A tyrosine on one helix of the target, a sulfurtransferase from Gammaproteobacteria, lay where all three CDR loops of the starting nanobody met. The structures and binding effects described here were computed, and none was measured.

Target sequence: MPDTLLTNIETDKDGFLKNLSDWSATAASDLAASEKVVLTDAHWEMIYLLQNFYREFQISPSMRALVKYTALKLGKDKGNSIYLLELFPPSPARVASKIAGLPRPANCL

Starting nanobody: QLQLVESGGGLVQAGGSMRLSCAASRNIEGENIGWHRQAPGKQRELVAKIIVTITTYADSVKGRFTISRDNTKNTVYLQMNSLKVEDTAVYYCAADGGIGKPLYWGQGTQVTVSS

Here is the predicted structure of the unmutated complex.
Amino acid sequence: MPDTLLTNIETDKDGFLKNLSDWSATAASDLAASEKVVLTDAHWEMIYLLQNFYREFQISPSMRALVKYTALKLGKDKGNSIYLLELFPPSPARVASKIAGLPRPANCL
Amino acid sequence: QLQLVESGGGLVQAGGSMRLSCAASRNIEGENIGWHRQAPGKQRELVAKIIVTITTYADSVKGRFTISRDNTKNTVYLQMNSLKVEDTAVYYCAADGGIGKPLYWGQGTQVTVSS
């Protein structure tokens, strides 16, 4: 059964979810499409990693925090800016947070 | 809402094997699903999780437990081999409903490993 995610999901002007609880796996695919990202297993791994970060720290990660957290949890072969940029161009912290249903990162430029 | 039903627990002798099943009420493709356990007097701990095809295991179970999923049956399995007395716990299936939502927990199934 397709979960339309109630096509009326509210986003702000930059496409971030207004209500984080509206997020689902289907919504993540739609958010990724708006950023021209096709989700792969590697993307899903990062999406749930970012959600765990938010649960732990109650804030969306900056780029520096994302790199460090990813290196800590998944190793340095994934915890680096090159890997993250390939997955979530052009701004990994912002793009990944959006797709993961997190608030706009406060310190992301 | 997603509902999860565990089955397959029971009594087993140390060194034995057991397979737990977690049946979901709907399609689980793209869901982050895991097995947790709670031994008497201890906090609930993650045992294994599967995201699409990516699996993660607690150090205490690596090489002995295998998590897998069958999307056609909406079911996640935990194959437990070389069981030890310290594996005795209530095992819970949990699905991550996403940020801003609580985890969806099953009711749990008791696994008792006797020496």
């Amino acid at each position: 059964m397709p979960d339309t995610l109630l096509t009326n999901i509210e986003t702000d002007k930059d496409g971030f979810l207004k209500n984080l609880s509206d997020w689902s796996a289907t919504a993540a695919s739609d958010l990724a499409a708006s950023e021209k990202v096709v989700l792969t297993d590697a993307h899903w791994e990062m999406i749930y990693l970012l959600q765990n970060f938010y649960r732990e720290f109650q804030i969306s990660p900056s780029m520096r925090a994302l790199v460090k957290y990813t290196a800590l949890k998944l190793g340095k072969d994934k915890g680096n800016s090159i890997y993250l940029l390939e997955l979530f161009p052009p701004s990994p912290a912002r793009v990944a947070s959006k797709i993961a249903g997190l608030p706009r990162p406060a310190n992301c430029l | 809402q997603l509902q999860l039903v565990e089955s397959g627990g029971g009594l087993v002798q140390a060194g034995g094997s057991m397979r737990l099943s977690c049946a979901a009420s709907r399609n689980i493709e793209g869901e982050n699903i895991g097995w947790h356990r709670q031994a008497p007097g201890k906090q609930r701990e993650l045992v294994a999780k599967i995201i699409v095809t990516i699996t993660t295991y607690a150090d205490s179970v690596k090489g002995r437990f295998t998590i897998s999923r069958d999307n056609t049956k909406n079911t996640v399995y935990l194959q437990m081999n070389s069981l030890k007395v310290e594996d005795t716990a209530v095992y819970y299936c949990a699905a991550d409903g996403g940020i801003g939502k609580p985890l969806y927990w099953g009711q749990g199934t008791q696994v008792t490993v006797s020496s």

Numbering runs sequentially along each chain, not by an antibody scheme. The tyrosine, Y48, met binder residues G30, N32, I51 and D96. CDR2 lay against target D41, W44 and E45, while CDR3 formed a salt bridge to target R55 and set I99 among target L20, Q51, Y54, G101 and L102. Each mutant was made from, and compared with, the best design so far, the incumbent.

## Mutant 1: G30I and G98W

For binding to the target, G30I with G98W was predicted to be harmful. Both glycines had made backbone hydrogen bonds, G30 in CDR1 to target Y48 and G98 in CDR3 to target R55. The mutant could not be placed reliably, and neither substitution could be blamed alone.

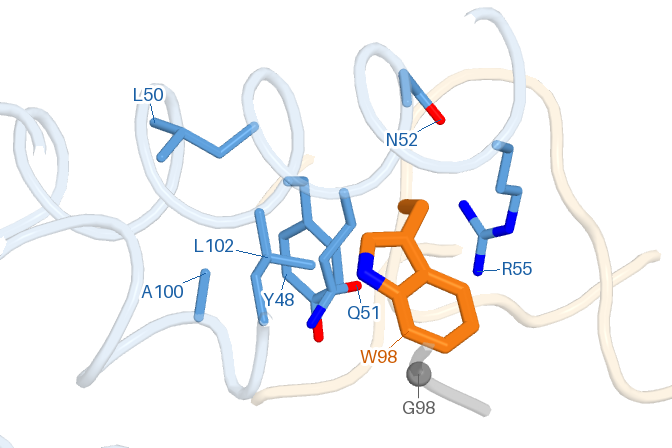
G98W laid onto the earlier design's pose near target Y48, Q51 and R55, with the old side chain gray, the new one orange and target residues blue. These views use one predicted model apiece and draw its polar contacts as dashes; a bond that most other predictions lack is treated as absent in the text.

## Mutant 2: K49F

K49F in CDR2 likely made a poorer binder than the incumbent, by the prediction. The lysine had no stable contact with the target and the mutant had no trustworthy pose, so contacts did not explain the loss.

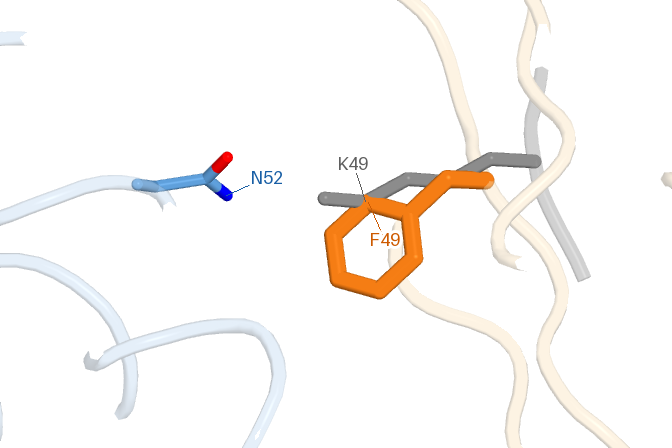
K49F beside target N52.

## Mutant 3: G30H

The modelled grip of the G30H variant tightened greatly. Histidine kept the backbone hydrogen bond to target Y48 and added packing against target W44, while binder T53 settled against target D41. The gain probably came from offering the tryptophan a ring where glycine had no side chain. This mutant became the incumbent.

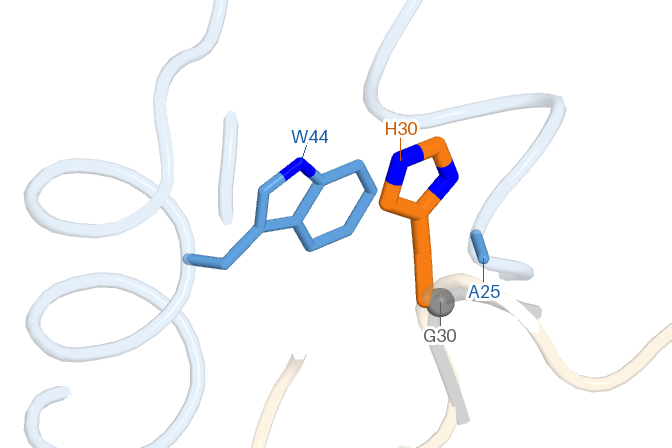
G30H with target A25 and W44.

## Mutant 4: N32L

The takeaway for N32L was that predicted binding improved. Both side chains at this CDR1 position rested on target Y48, but nonpolar leucine plausibly suited the aromatic ring better than an amide that is costly to strip of water. L32 was carried forward.

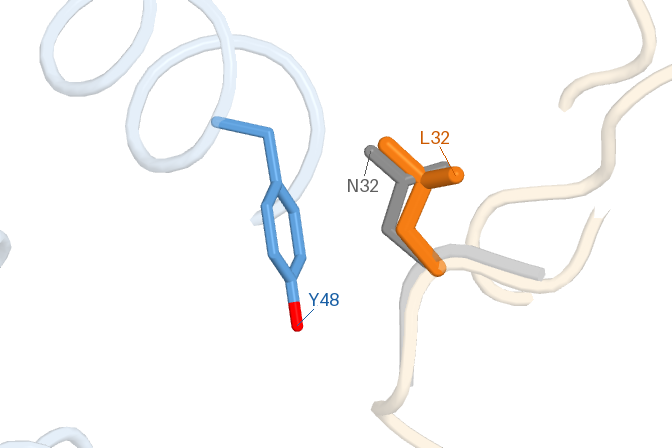
N32L with target Y48.

## Mutant 5: I54Y

The I54Y substitution sharply reduced computed affinity. Isoleucine in CDR2 had lain against target D41 and E45. Tyrosine kept only E45, and neighboring binder T53 lost its hydrogen bond and packing with D41. The larger ring seemed to pry the loop away from that aspartate.

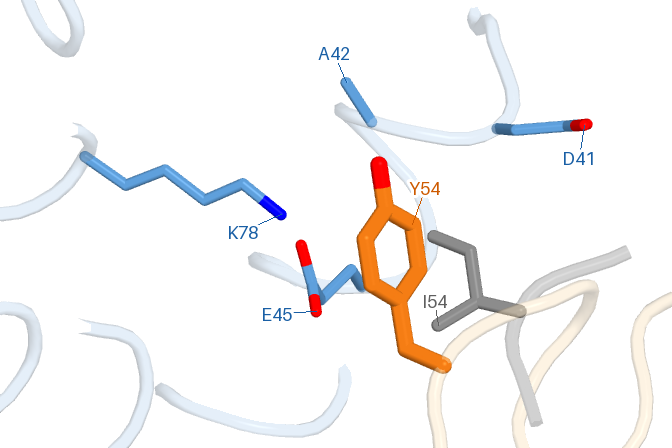
I54Y with target D41, A42, E45 and K78.

## Mutant 6: E31I and D96Y

In the variant carrying E31I and D96Y, predicted recognition of the target was far poorer. Binder E31 had only grazed target Y48, whereas D96 in CDR3 had leaned on it and formed the salt bridge to target R55. Removing that charge was a plausible cause, but the substitutions came together and gave no dependable pose.

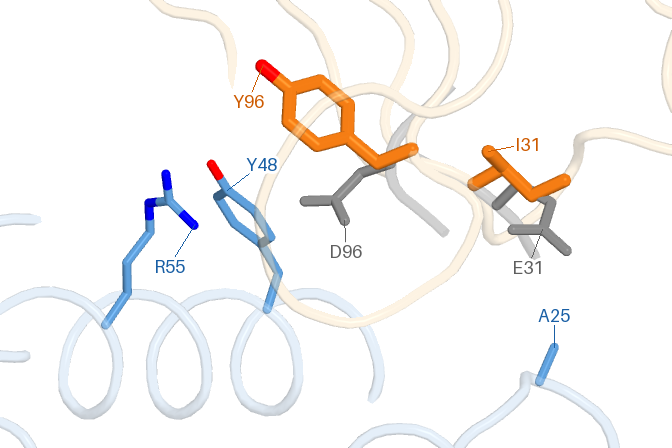
D96Y and E31I with target A25, Y48 and R55.

## Mutant 7: G100F and K101R

G100F with K101R was very harmful to modelled binding. In CDR3, G100 had just brushed target S21, while phenylalanine lay against target L20, S21 and Y54. Arginine kept lysine's hydrogen bond to the target backbone at S21 but dropped the one at W23. Binder I99 lost target L20 and W23 and picked up R55, and binder T53 lost its packing on target D41. The new ring may have displaced I99, though the arginine could also have contributed.

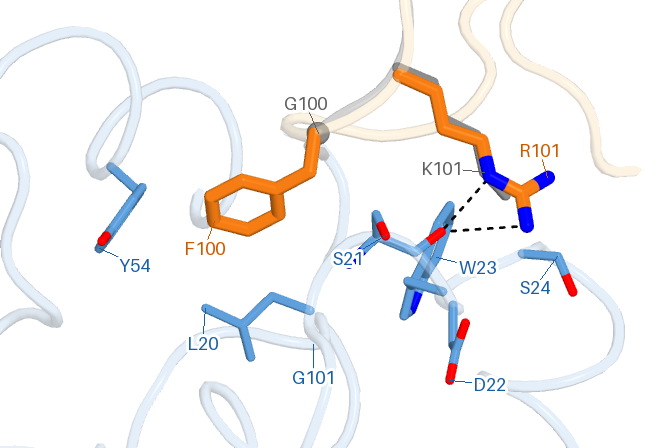
K101R and G100F with target L20, S21, W23 and Y54.

## Mutant 8: V52G and G97L

V52G with G97L was computed as likely a better binder than the incumbent. Valine in CDR2 had packed against target D41 and W44, whereas glycine hardly reached D41. Position 97 in CDR3 only skimmed target W23, before and after. The gains lay elsewhere: binder H30 now hydrogen-bonded to W44, and binder T53 traded packing on D41 for a backbone hydrogen bond to it. Glycine may have let the loops seat differently, but neither substitution was tested alone. Both joined the incumbent.

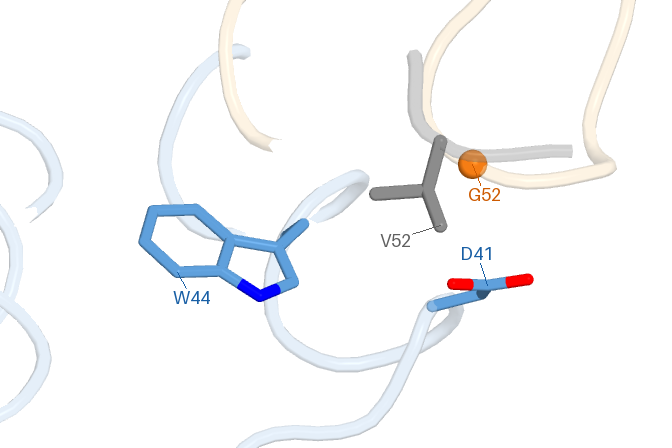
V52G with target D41 and W44.

## Mutant 9: G100Y

The predicted grip of the G100Y variant loosened. Where glycine had scarcely met target S21, tyrosine packed against target L20, S21 and Y54 and hydrogen-bonded to the last. However, binder I99 lost target L20 and W23, along with its backbone hydrogen bond to target Q51. As with phenylalanine, a ring here appeared to make its contacts at its neighbor's expense.

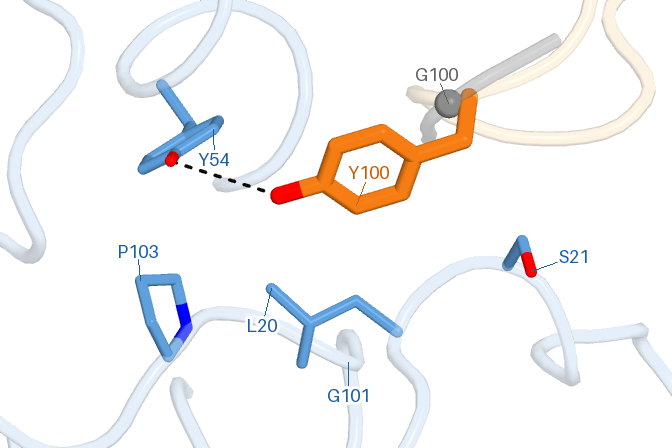
G100Y with target L20, S21 and Y54.

## Mutant 10: E31R and G98D

With E31R and G98D, the upshot was that computed binding deteriorated badly. Binder E31 had lightly touched target A25 and Y48, and the backbone of G98 had bonded to target R55. No convincing pose emerged. Both mutants replacing G98 had now fared poorly, suggesting little tolerance for a side chain there, though each carried a second substitution.

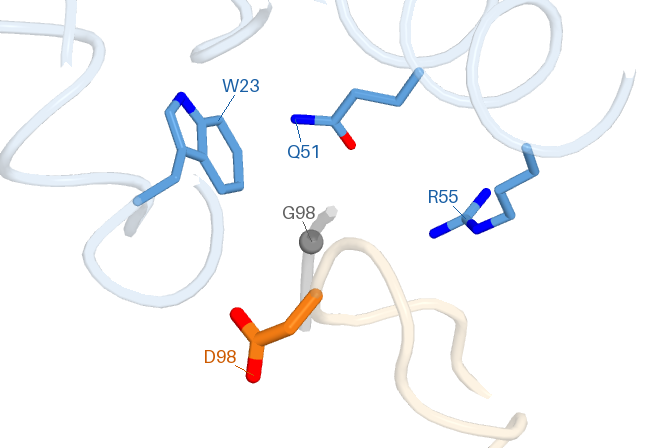
G98D with target W23, Q51 and R55.

## Mutant 11: E31L

The E31L substitution was about neutral for predicted affinity, and the incumbent stayed. Glutamate had been at the fringe of target A25 and Y48, and leucine merely brushed Y48. This tolerance in CDR1 hinted that D96Y and G98D had done the damage in the earlier pairs, although those put different residues at position 31.

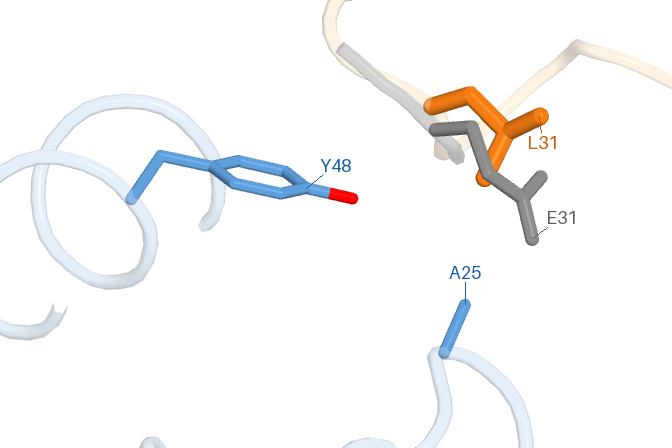
E31L with target A25 and Y48.

## Mutant 12: D96P

In the D96P variant, modelled recognition of the target was much poorer. Proline still rested on target Y48, but the salt bridge to target R55 vanished, as did the backbone bond from binder G98 to that arginine. Binder I99 also lost target W23 and its backbone bond to target Q51. Both the missing charge and proline's constraint on the CDR3 backbone probably mattered.

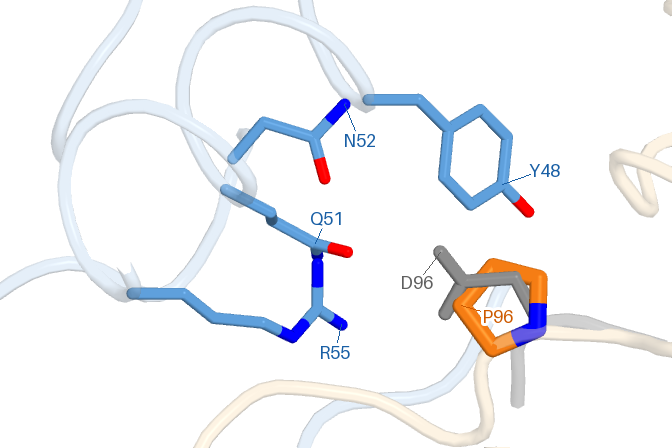
D96P with target Y48, Q51, N52 and R55.

## Mutant 13: L32F and I54T

For binding, L32F with I54T was predicted to be detrimental. Phenylalanine reached beyond target Y48 to W23 and W44, while threonine gave up isoleucine's packing on target D41 and barely reached E45. Binder K49 gained packing on Y48, and binder K101 on target S21. Against that, the backbone bonds from binder H30 to Y48 and T53 to D41 disappeared, along with the packing of binder D96 on Y48. Crowding around the tyrosine, a weaker CDR2 contact, or both could have been responsible.

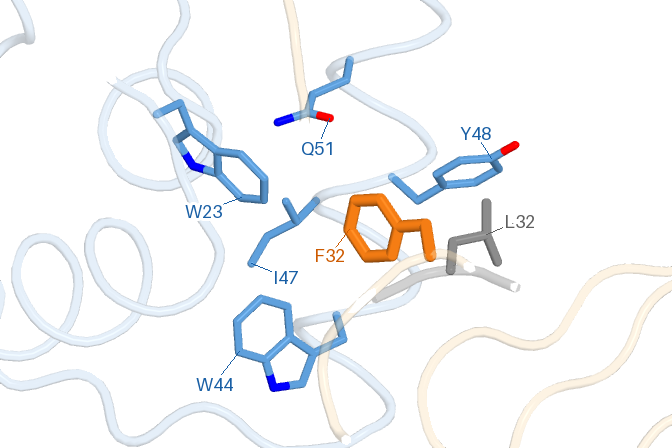
L32F with target W23, W44 and Y48.

## Mutant 14: H30L

H30L likely gave a far poorer binder than the incumbent, according to the model. Leucine kept the backbone bond to target Y48 and the packing on W44, and it added target A25, but it could not make histidine's hydrogen bond to W44. The position apparently rewarded a flat, polar ring more than hydrophobic bulk alone.

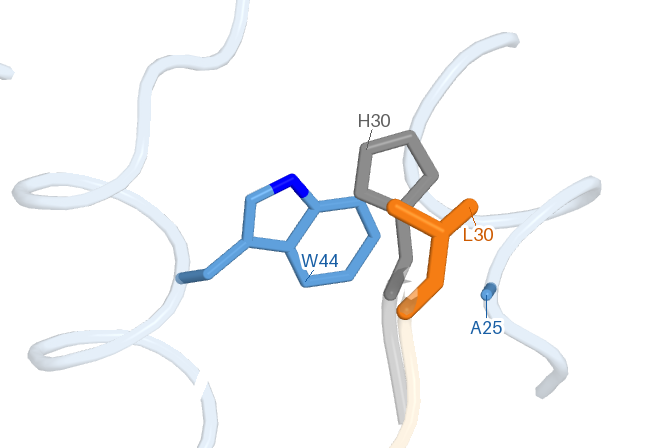
H30L with target A25 and W44.

## Mutant 15: I99W

The computed grip of the I99W variant loosened greatly. Isoleucine had nestled among target L20, W23, Q51, Y54 and L102. Tryptophan lost W23 and L102, although it kept the rest, reached target R55 and hydrogen-bonded to the backbone of target G101. The indole was presumably too large to sit in this mostly nonpolar patch as isoleucine had.

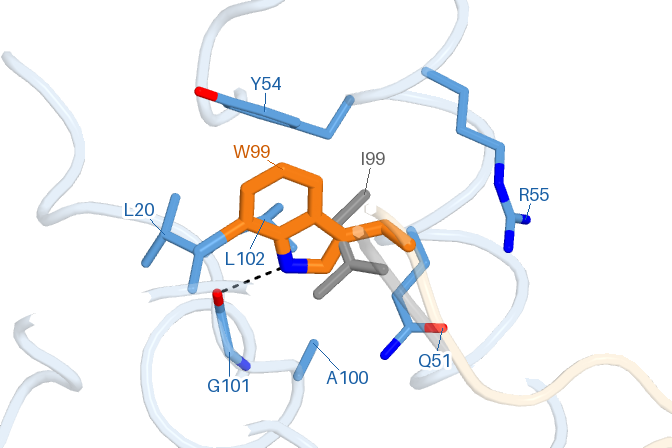
I99W with target L20, Q51, Y54, R55, G101 and L102.

## Mutant 16: H30G and G52V

The verdict on H30G with G52V was that predicted binding deteriorated steeply. Restoring these starting residues removed the histidine's packing and hydrogen bond with target W44, and returned a side chain where glycine had only grazed target D41. The mutant's placement was uncertain. The loss agreed with the earlier evidence for H30, but the valine's share could not be separated.

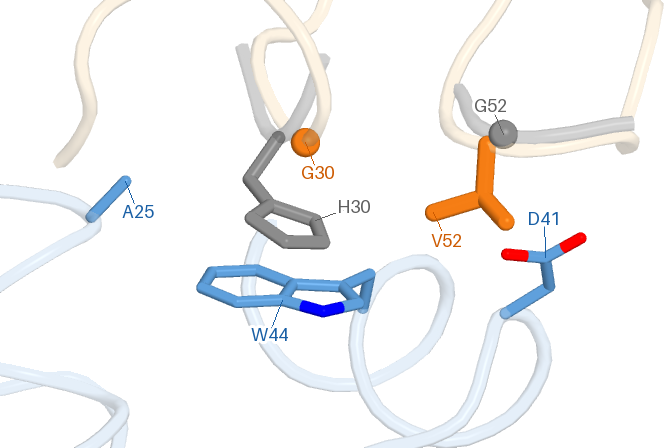
H30G and G52V laid onto the earlier design's pose, with target A25, D41 and W44.

## Mutant 17: I51L and L97Y

Together, the I51L and L97Y substitutions reduced expected affinity. Leucine in CDR2 met target W44, E45 and Y48, just as isoleucine had. Tyrosine in CDR3 kept a glancing contact with target W23 and added another with Y48, and binder H30 gained packing on target A25. These contacts offered no clear reason for the decline.

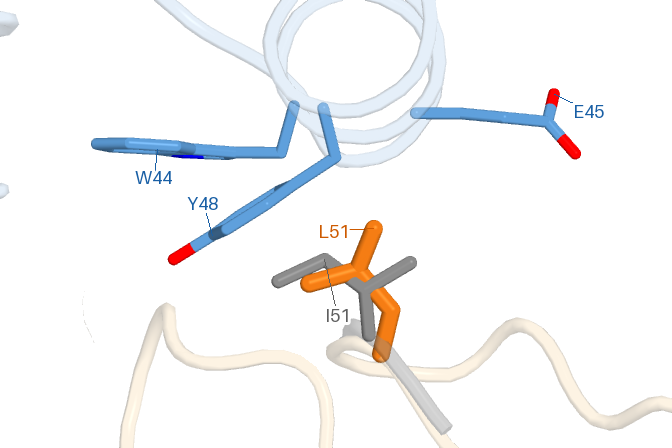
I51L with target W44, E45 and Y48.

## The final design

The best design was mutant 8, which carried G30H, N32L, V52G and G97L. It was predicted to bind far better than the start, with a confidently modelled interface.

Final sequence: QLQLVESGGGLVQAGGSMRLSCAASRNIEHELIGWHRQAPGKQRELVAKIIGTITTYADSVKGRFTISRDNTKNTVYLQMNSLKVEDTAVYYCAADLGIGKPLYWGQGTQVTVSS

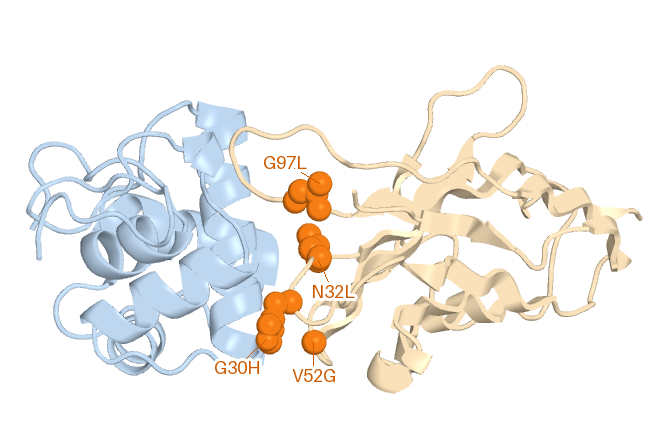
The final complex, with the target pale blue, the binder pale orange and the side chains that differ from the start as orange spheres.

## What the target wanted

The predictions favored a binder that covered target W44 and Y48 with histidine at position 30 and medium-sized aliphatic side chains, L32 and I51. On one flank, binder T53 hydrogen-bonded to target D41, with I54 packed alongside; G52 and L97 were favored as a pair. On the other, acidic D96 and the backbone of G98 held target R55, compact I99 filled the patch around target L20, W23 and L102, and K101 bonded to the target backbone at S21 and W23.

Binder position 31 tolerated leucine. The predictions disfavored glycine or leucine at 30, proline in place of the charge at 96, and aromatic rings at binder positions 49, 54, 99 and 100. Replacing G98 also looked risky, though it was tested only in pairs. Larger side chains often added contacts yet lowered predicted binding when existing packing or hydrogen bonds were lost.